# Fitting a nanobody to mouse CEACAM5

An isoleucine on a strand of the Ig-like V-type domain of mouse CEACAM5 offers a binder both a nonpolar side chain to pack against and a backbone to hydrogen-bond with. This domain is the target, and the binder is a 116-residue nanobody. All structures and changes in binding here come from computation, not measurement.

Target sequence: QVKIESLPRNVAVGKSVLFLVHNFPEVFRAFSWYKPAYKSHTSKIVEYHRFTDSATVGAAYRGIEVIFTNGSMVMIDVTEDDAGFYMLEILREDFKVEKAYVQLHVN

Starting nanobody: QLQLVESGGGLVQAGGSLRLSCTASGSVLGMGWFRQGPGKEREFVAYIFTVNRMAYYADSVKGRFTISRDNAKNTLYLQMNSLKSEDTAVYYCAARELFDPRDYVWGKGTRVTVSS

The predicted pose of the binder on its target:
Amino acid sequence: QVKIESLPRNVAVGKSVLFLVHNFPEVFRAFSWYKPAYKSHTSKIVEYHRFTDSATVGAAYRGIEVIFTNGSMVMIDVTEDDAGFYMLEILREDFKVEKAYVQLHVN
Amino acid sequence: QLQLVESGGGLVQAGGSLRLSCTASGSVLGMGWFRQGPGKEREFVAYIFTVNRMAYYADSVKGRFTISRDNAKNTLYLQMNSLKSEDTAVYYCAARELFDPRDYVWGKGTRVTVSS
Repeated sequence: QVKIESLPRNVAVGKSVLFLVHNFPEVFRAFSWYKPAYKSHTSKIVEYHRFTDSATVGAAYRGIEVIFTNGSMVMIDVTEDDAGFYMLEILREDFKVEKAYVQLHVN
Repeated sequence: QLQLVESGGGLVQAGGSLRLSCTASGSVLGMGWFRQGPGKEREFVAYIFTVNRMAYYADSVKGRFTISRDNAKNTLYLQMNSLKSEDTAVYYCAARELFDPRDYVWGKGTRVTVSS
């Protein structure tokens, strides 16, 4: 099961945080990050496509998000408005959708 | 102080192609392109981070534009194909310094005009 760890769990304003993804599937089609932790056109941060090995940005993208092919994401220079829940959505090879959640606390 | 020098802008007919370049004077966390059309706000076009070389695109340019980097020349390229009149804008190179990535450093811009 996919799990997400926030490193650090509490991040100071102006610092970076890593959402480290555990048990990410070896075979997948795409993944997307959302803030807040629900799917909508205004909450999508970024979507990675395996086939093209590239990403498309969503409306919530701020230019601070660095994604990795294992689903992990770093956010640089975090602000108070970045606090809250995030969702990772994974489109698996068989087209099934897997979701995982993480909360960011900002001091 | 990081400096960014753009080139490659010009006048081109719709359906045509252009290649923009941006050379950085120092180490960057990532580099990319923004554009500002007439009467519009500056908008994201494409970006690539040094650490993982992941390319990010605005939805409006995906499939038509390709961002790439020449490591030896510290130069970023934007290959723009299938150009549309909506692509008319001043294109700004943007980068974040490797050791002070808090704000974008901006180039002076290069103008692209797509005529019908």

Numbering is sequential along each chain, with no antibody scheme. At the start, binder Asn52, Met54 and Tyr56 meet that isoleucine, target Ile67, while binder Ala55 and Tyr57 pair backbone to backbone with the target strand carrying Ala55 and Val57. Each round mutates the incumbent, the best binder so far, and is judged against it.

## Round 1: Phe49Ile and Tyr56Val

Is the variant with Phe49Ile and Tyr56Val predicted to bind more tightly than the starting design?

Result: No, predicted binding is far weaker. Binder Phe49 originally rests on target Val66, and binder Tyr56 lies among target Val46, Ala55, Val57, Tyr61 and Ile67. Without these rings the binder has no reliable placement, and the two effects cannot be separated here.

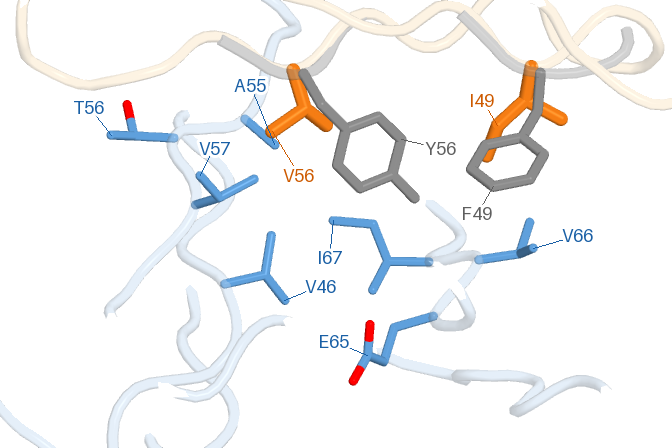
Phe49Ile and Tyr56Val laid onto the earlier pose, with old side chains gray, new ones orange, and target residues, including Val57, Val66 and Ile67, blue. Each close-up shows one of several predicted models, with close polar atoms joined by dashes; the discussion ignores those that don't recur across predictions.

## Round 2: Tyr56Leu

With Tyr56Leu alone, would you expect a stronger or weaker binder?

Result: Far weaker, by prediction, with no dependable pose. Besides packing, the tyrosine hydrogen-bonds to the backbone of target Glu65 and Ile67. Leucine is hydrophobic too, but probably cannot stand in for a ring with a polar tip.

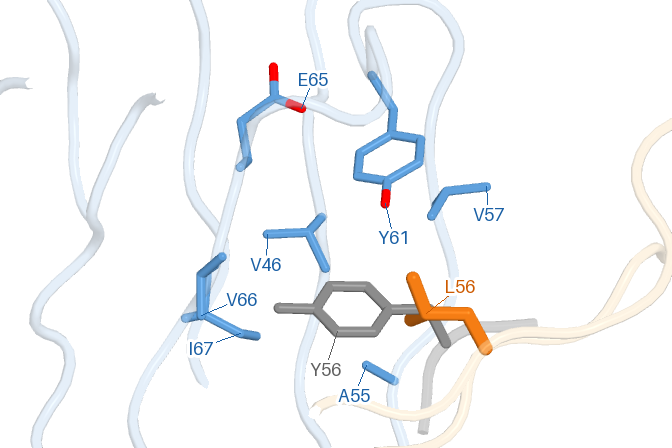
Tyr56Leu beside target Val46, Tyr61, Glu65 and Ile67.

## Round 3: Tyr104Asn

Does Tyr104Asn weaken or strengthen the modelled grip?

Result: It strengthens the modelled grip, and this variant becomes the incumbent. The tyrosine only grazes target loop residue Gly63, and the smaller asparagine makes no lasting contact. The benefit may be indirect, since binder Val51 now packs against target Phe68 and binder Arg102 against target Asp77.

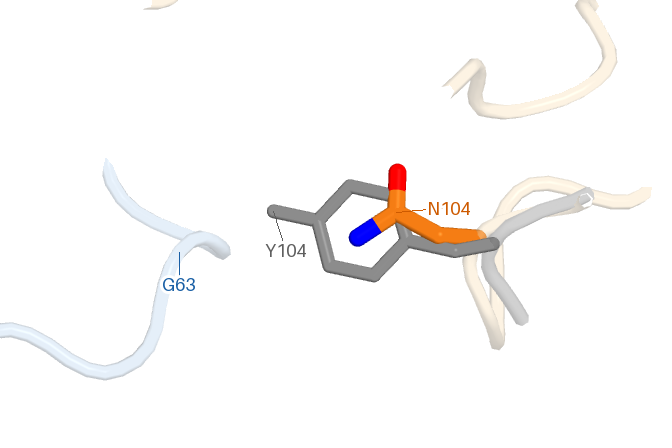
Tyr104Asn near target Gly63.

## Round 4: Phe49Leu

Is the Phe49Leu variant computed to bind more tightly than the incumbent?

Result: No, computed binding is much weaker, and the binder's position becomes uncertain. The phenylalanine lies against Val66 on a target strand, and leucine may lack the reach and flat face to cover that spot.

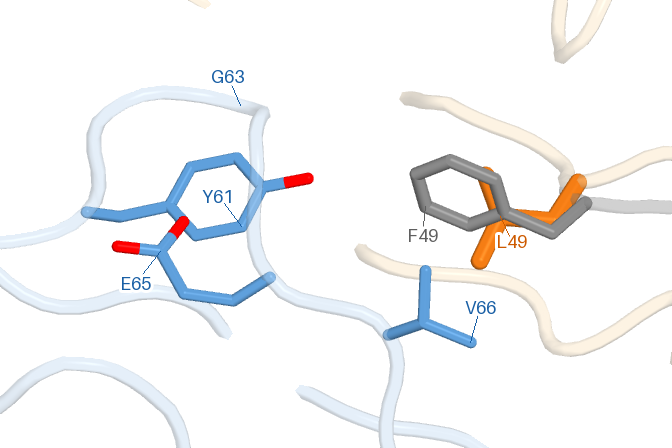
Phe49Leu with target Tyr61, Gly63, Glu65 and Val66.

## Round 5: Tyr56Ile

Would Tyr56Ile give a stronger or weaker binder in the prediction?

Result: A far weaker predicted binder, with no trustworthy arrangement on the target. Isoleucine branches close to the backbone and has no hydroxyl, so it probably neither fills the tyrosine's space nor replaces its bonds to target Glu65 and Ile67.

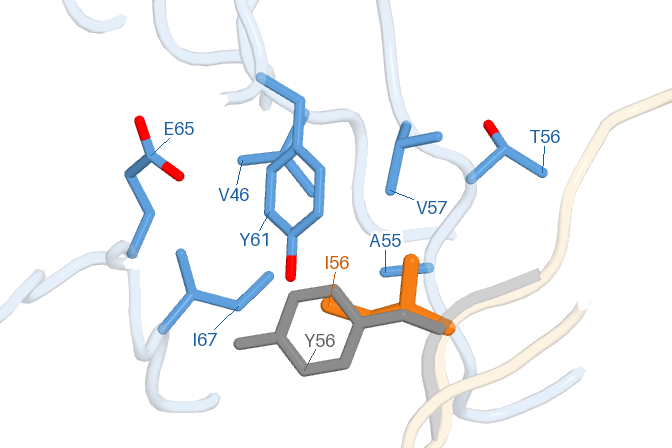
Tyr56Ile laid onto the earlier pose, among target Val46, Val57, Tyr61 and Ile67.

## Round 6: Pro101Phe

Does Pro101Phe loosen or tighten the predicted hold on the target?

Result: It greatly loosens the predicted hold, leaving no clear pose. The proline merely brushes target Ile76, so its contacts do not explain the loss. Its rigid ring may shape the binder loop, or phenylalanine may be too bulky there.

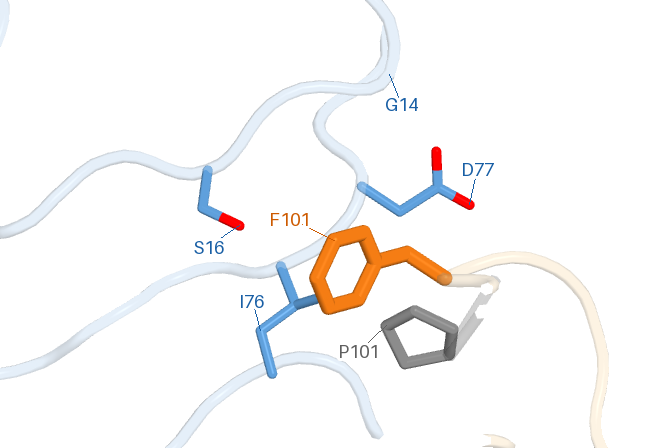
Pro101Phe near target Gly14, Ser16, Ile76 and Asp77.

## Round 7: Tyr56Leu

With binder Asn104 now present, is Tyr56Leu expected to give tighter binding?

Result: No, expected binding is again far weaker, and the complex is poorly defined. The change at binder position 104 apparently cannot make up for the tyrosine's packing and hydrogen bonds around target Ile67.

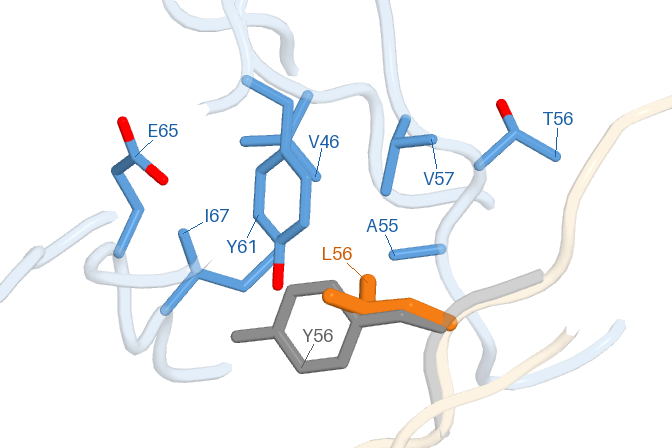
Tyr56Leu overlaid on the earlier pose, with target Val57, Tyr61, Glu65 and Ile67.

## Round 8: Phe49Arg and Met54Phe

If Phe49Arg and Met54Phe are made together, is the modelled binder stronger or weaker?

Result: Much weaker in the model, with no settled placement. In the incumbent, Phe49 meets target Val66, and Met54 meets target Tyr48, Ser54 and Ile67. Arginine brings charge to a nonpolar contact, and phenylalanine replaces a flexible chain with a rigid ring. Either or both could be responsible.

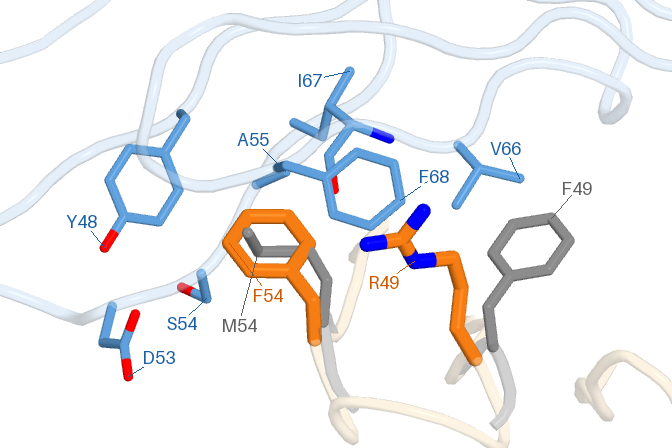
Phe49Arg and Met54Phe laid onto the earlier pose, beside target Tyr48, Ser54, Val66 and Ile67.

## Round 9: Arg96Leu

Is the Arg96Leu variant predicted to bind more tightly?

Result: No, predicted binding is far weaker, and no reliable pose emerges. The arginine hydrogen-bonds to the backbone of target Gly63. A leucine side chain cannot do so, which suggests that this polar link to the target loop matters.

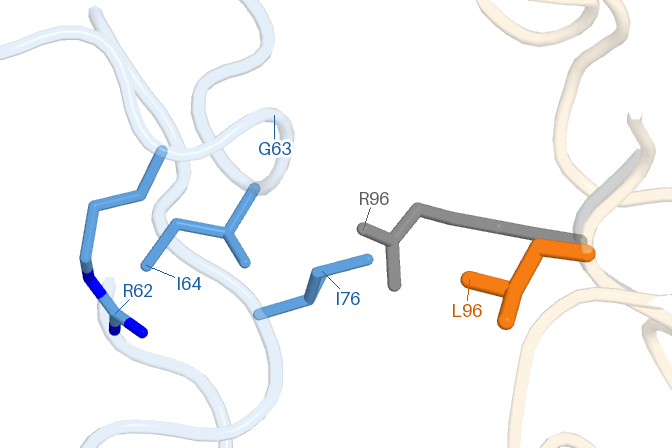
Arg96Leu overlaid on the earlier pose, near target Arg62, Gly63, Ile64 and Ile76.

## Round 10: Val51Phe

Would you expect Val51Phe to make a stronger or weaker binder?

Result: Weaker, as computed. The valine sits against target Phe68, whereas the new ring finds no stable contact, and binder Tyr56 loses its hydrogen bond to target Glu65. The larger side chain seems to fit poorly and disturb its surroundings.

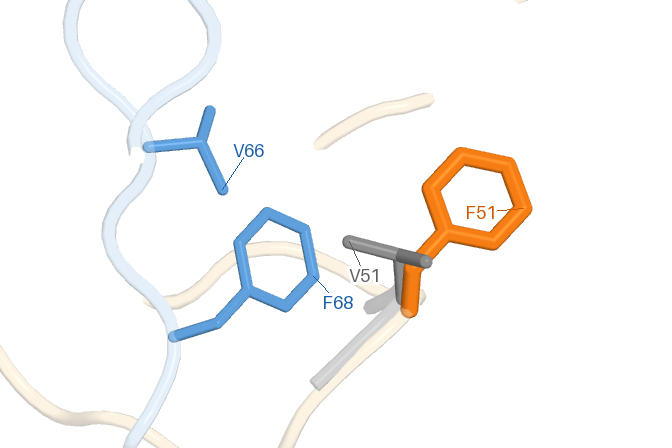
Val51Phe beside target Val66 and Phe68.

## Round 11: Tyr56Phe

Does Tyr56Phe weaken or strengthen the computed grip?

Result: It sharply weakens the computed grip, and the binder cannot be placed with confidence. Only the hydroxyl is removed, so the ring alone appears insufficient. The likely missing piece is hydrogen bonding to the backbone of target Glu65 and Ile67.

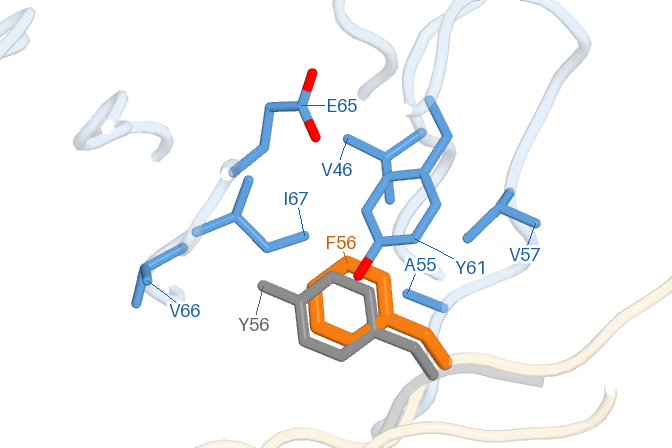
Tyr56Phe among target Val46, Tyr61, Glu65 and Ile67.

## Round 12: Phe49Trp

Is the Phe49Trp variant modelled as binding more tightly than the incumbent?

Result: Yes, modelled binding is far tighter, and the mutation is kept. Tryptophan retains the contact with target Val66, extends to Ile64 and Ile76, and hydrogen-bonds to the Glu65 backbone, presumably through its ring NH. This wider coverage seems to outweigh the lost contact between binder Leu29 and target Ile76.

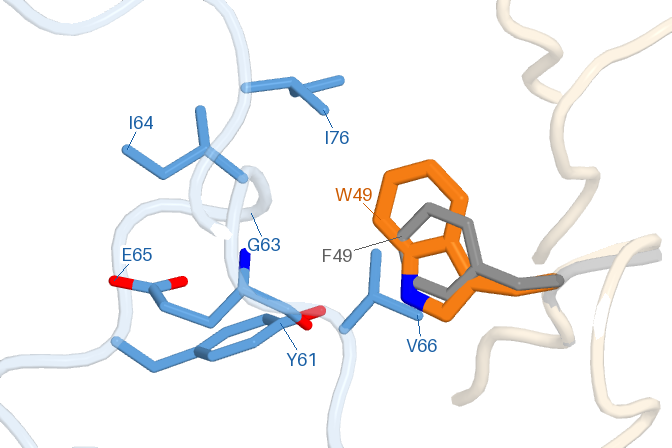
Phe49Trp with target Ile64, Glu65, Val66 and Ile76.

## Round 13: Tyr56Val

With binder Trp49 in place, would Tyr56Val give a stronger or weaker predicted binder?

Result: Far weaker, the prediction says, with no convincing pose. This time valine is tested alone, and it is probably too short to span the target surface from Val46 to Ile67. It also lacks the tyrosine's hydroxyl.

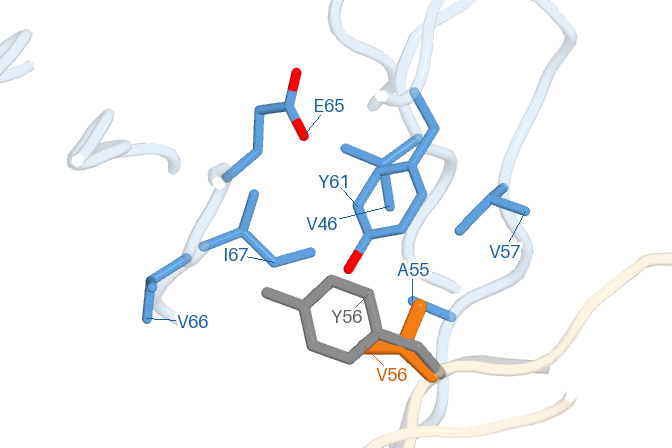
Tyr56Val among target Val46, Val57, Tyr61 and Ile67.

## Round 14: Ala55Lys

Does Ala55Lys in the binder loosen or tighten its expected hold?

Result: It tightens the expected hold and is carried forward. Lysine keeps the same backbone hydrogen bond to target Ala55 and adds no contact, while binder Trp49 loses its packing with target Ile64 and its bond to target Glu65. The contacts do not account for the gain.

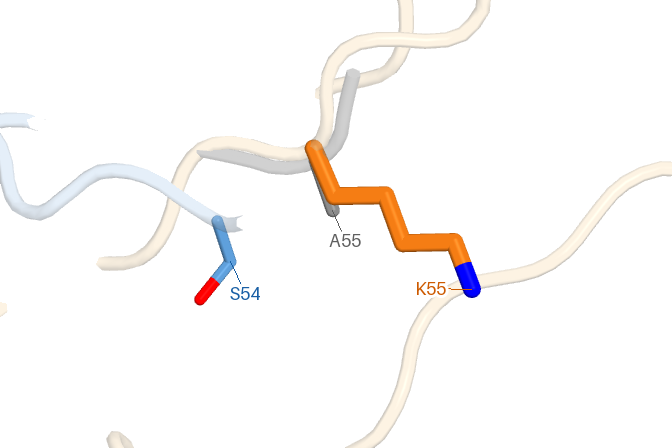
Binder Ala55Lys beside target Ser54.

## Round 15: Glu97Asp and Asn104Tyr

Is the variant with Glu97Asp and Asn104Tyr predicted to bind more tightly?

Result: Yes, predicted binding is tighter, and both mutations enter the incumbent. Neither acid at binder position 97 holds a steady target contact, and the restored Tyr104 just skims target Gly63. Elsewhere, binder Trp49 regains target Ile64 and binder Tyr56 adds packing with target Glu65. This suggests a small repositioning, for which neither mutation can take sole credit.

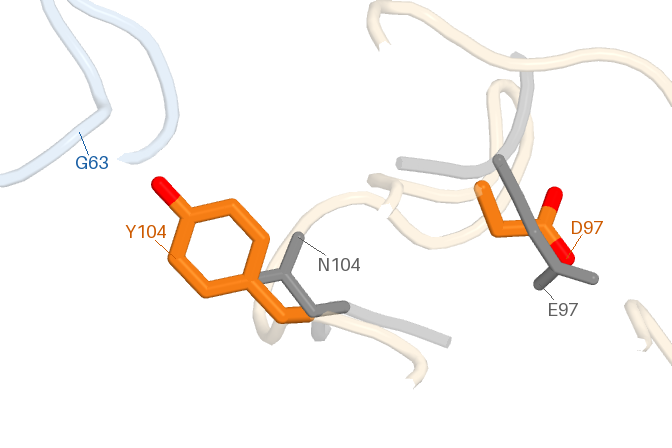
Glu97Asp and Asn104Tyr with target Gly63.

## Round 16: Asn52Arg

If Asn52Arg is made, is the computed binder stronger or weaker?

Result: Much weaker, as computed. Arginine still touches target Phe68 but loses the asparagine's hydrogen bond to the target Ile67 backbone. Binder Val51 also leaves target Phe68, and binder Tyr56 stops packing against target Glu65. A short polar side chain seems better suited to this strand.

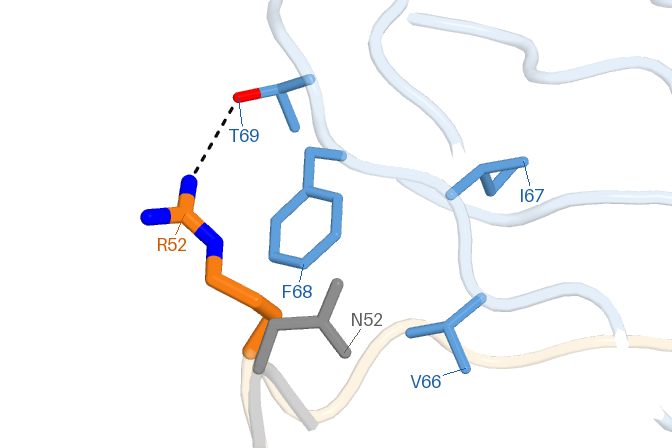
Asn52Arg beside target Val66, Ile67, Phe68 and Thr69.

## Round 17: Val51Ile

Does Val51Ile weaken or strengthen the predicted grip?

Result: Neither; the predicted grip is essentially unchanged, and the incumbent stays. Isoleucine rests on target Phe68 as valine does, although binder Trp49 loses touch with target Ile64. One extra carbon on a branched side chain appears tolerable.

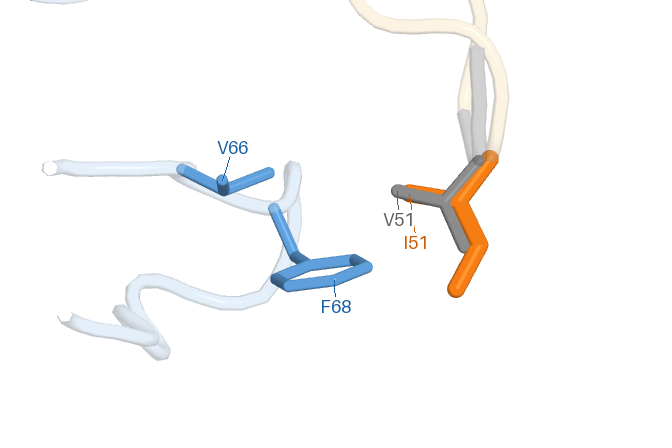
Val51Ile near target Val66 and Phe68.

## Round 18: Trp49Ile

Is the Trp49Ile variant expected to bind more tightly than the incumbent?

Result: No, expected binding is far weaker. The tryptophan covers target Gly63, Ile64, Val66 and Ile76, but isoleucine reaches only Val66. Packing of binder Val51 with target Phe68 and binder Tyr56 with target Glu65 also disappears. Binder Leu29 returns to target Ile76, apparently a poor substitute for the broad ring.

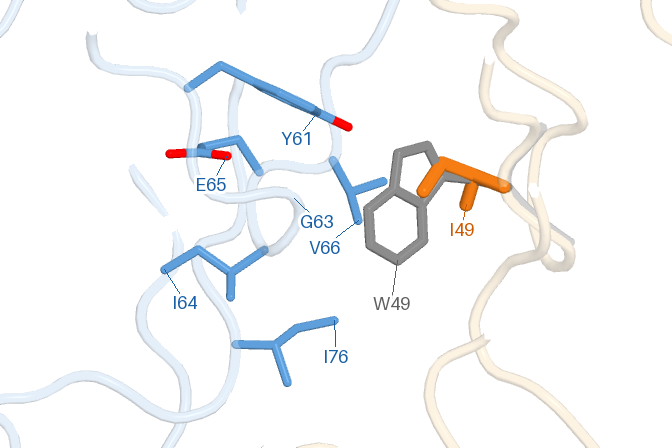
Trp49Ile with target Gly63, Ile64, Val66 and Ile76.

## Round 19: Val51Tyr

Would Val51Tyr make a stronger or weaker binder in the model?

Result: A weaker modelled binder. Tyrosine gives up the valine's contact with target Phe68 without finding another, and binder Trp49 parts from target Ile64. As with phenylalanine, a ring seems too large for a place that accepts valine or isoleucine.

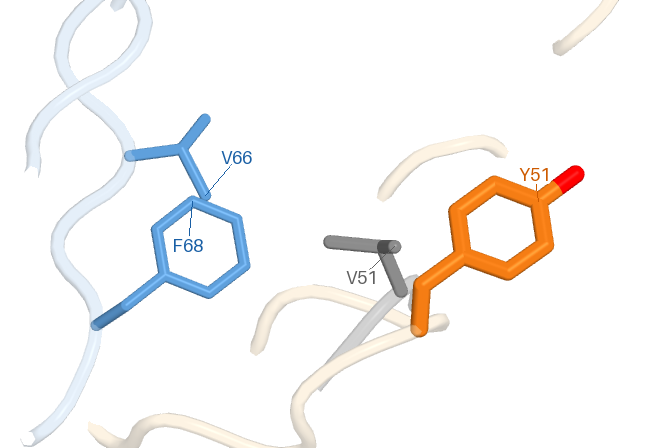
Val51Tyr beside target Val66 and Phe68.

## The best design and what the target favors

The incumbent from round 15 ranks highest and is predicted to bind far better than the start, in a confidently modelled complex. It carries Phe49Trp, Ala55Lys and Glu97Asp, with position 104 back to tyrosine.

Final nanobody: QLQLVESGGGLVQAGGSLRLSCTASGSVLGMGWFRQGPGKEREFVAYIWTVNRMKYYADSVKGRFTISRDNAKNTLYLQMNSLKSEDTAVYYCAARDLFDPRDYVWGKGTRVTVSS

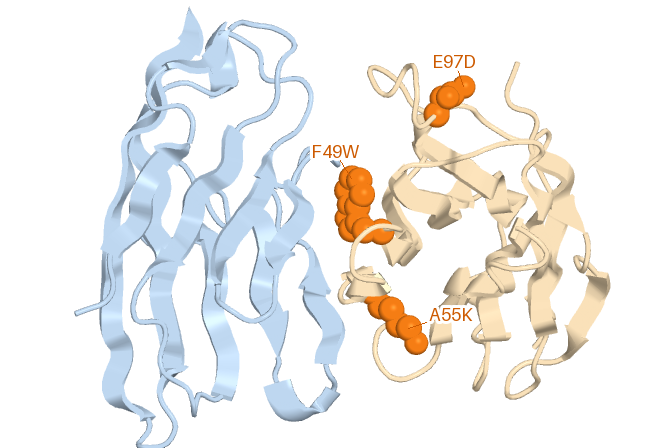
The whole final complex, with the target pale blue, the binder pale orange, and the changed binder side chains Trp49, Lys55 and Asp97 as orange spheres.

The predictions favor side chains that cover the target's nonpolar surface while bonding to its exposed backbone. Binder position 56 calls for tyrosine, which does both around target Glu65 and Ile67. Position 49 does best with tryptophan, spread across target Ile64, Val66 and Ile76. Binder Asn52 and Arg96 supply hydrogen bonds to the target backbone, and position 51 suits valine or isoleucine against target Phe68.

Backbone pairing through binder positions 55 and 57 remains in the final design, with lysine preferred to alanine at 55 for reasons the contacts leave open. Binder Phe44, Met54, Asp59, Lys62 and Arg102 also touch the target, but none is tested alone.

In the binder, the predictions argue against aliphatic residues at 49 or 56, removing the hydroxyl at 56, aromatic rings at 51, arginine at 52, leucine at 96 and phenylalanine in place of Pro101.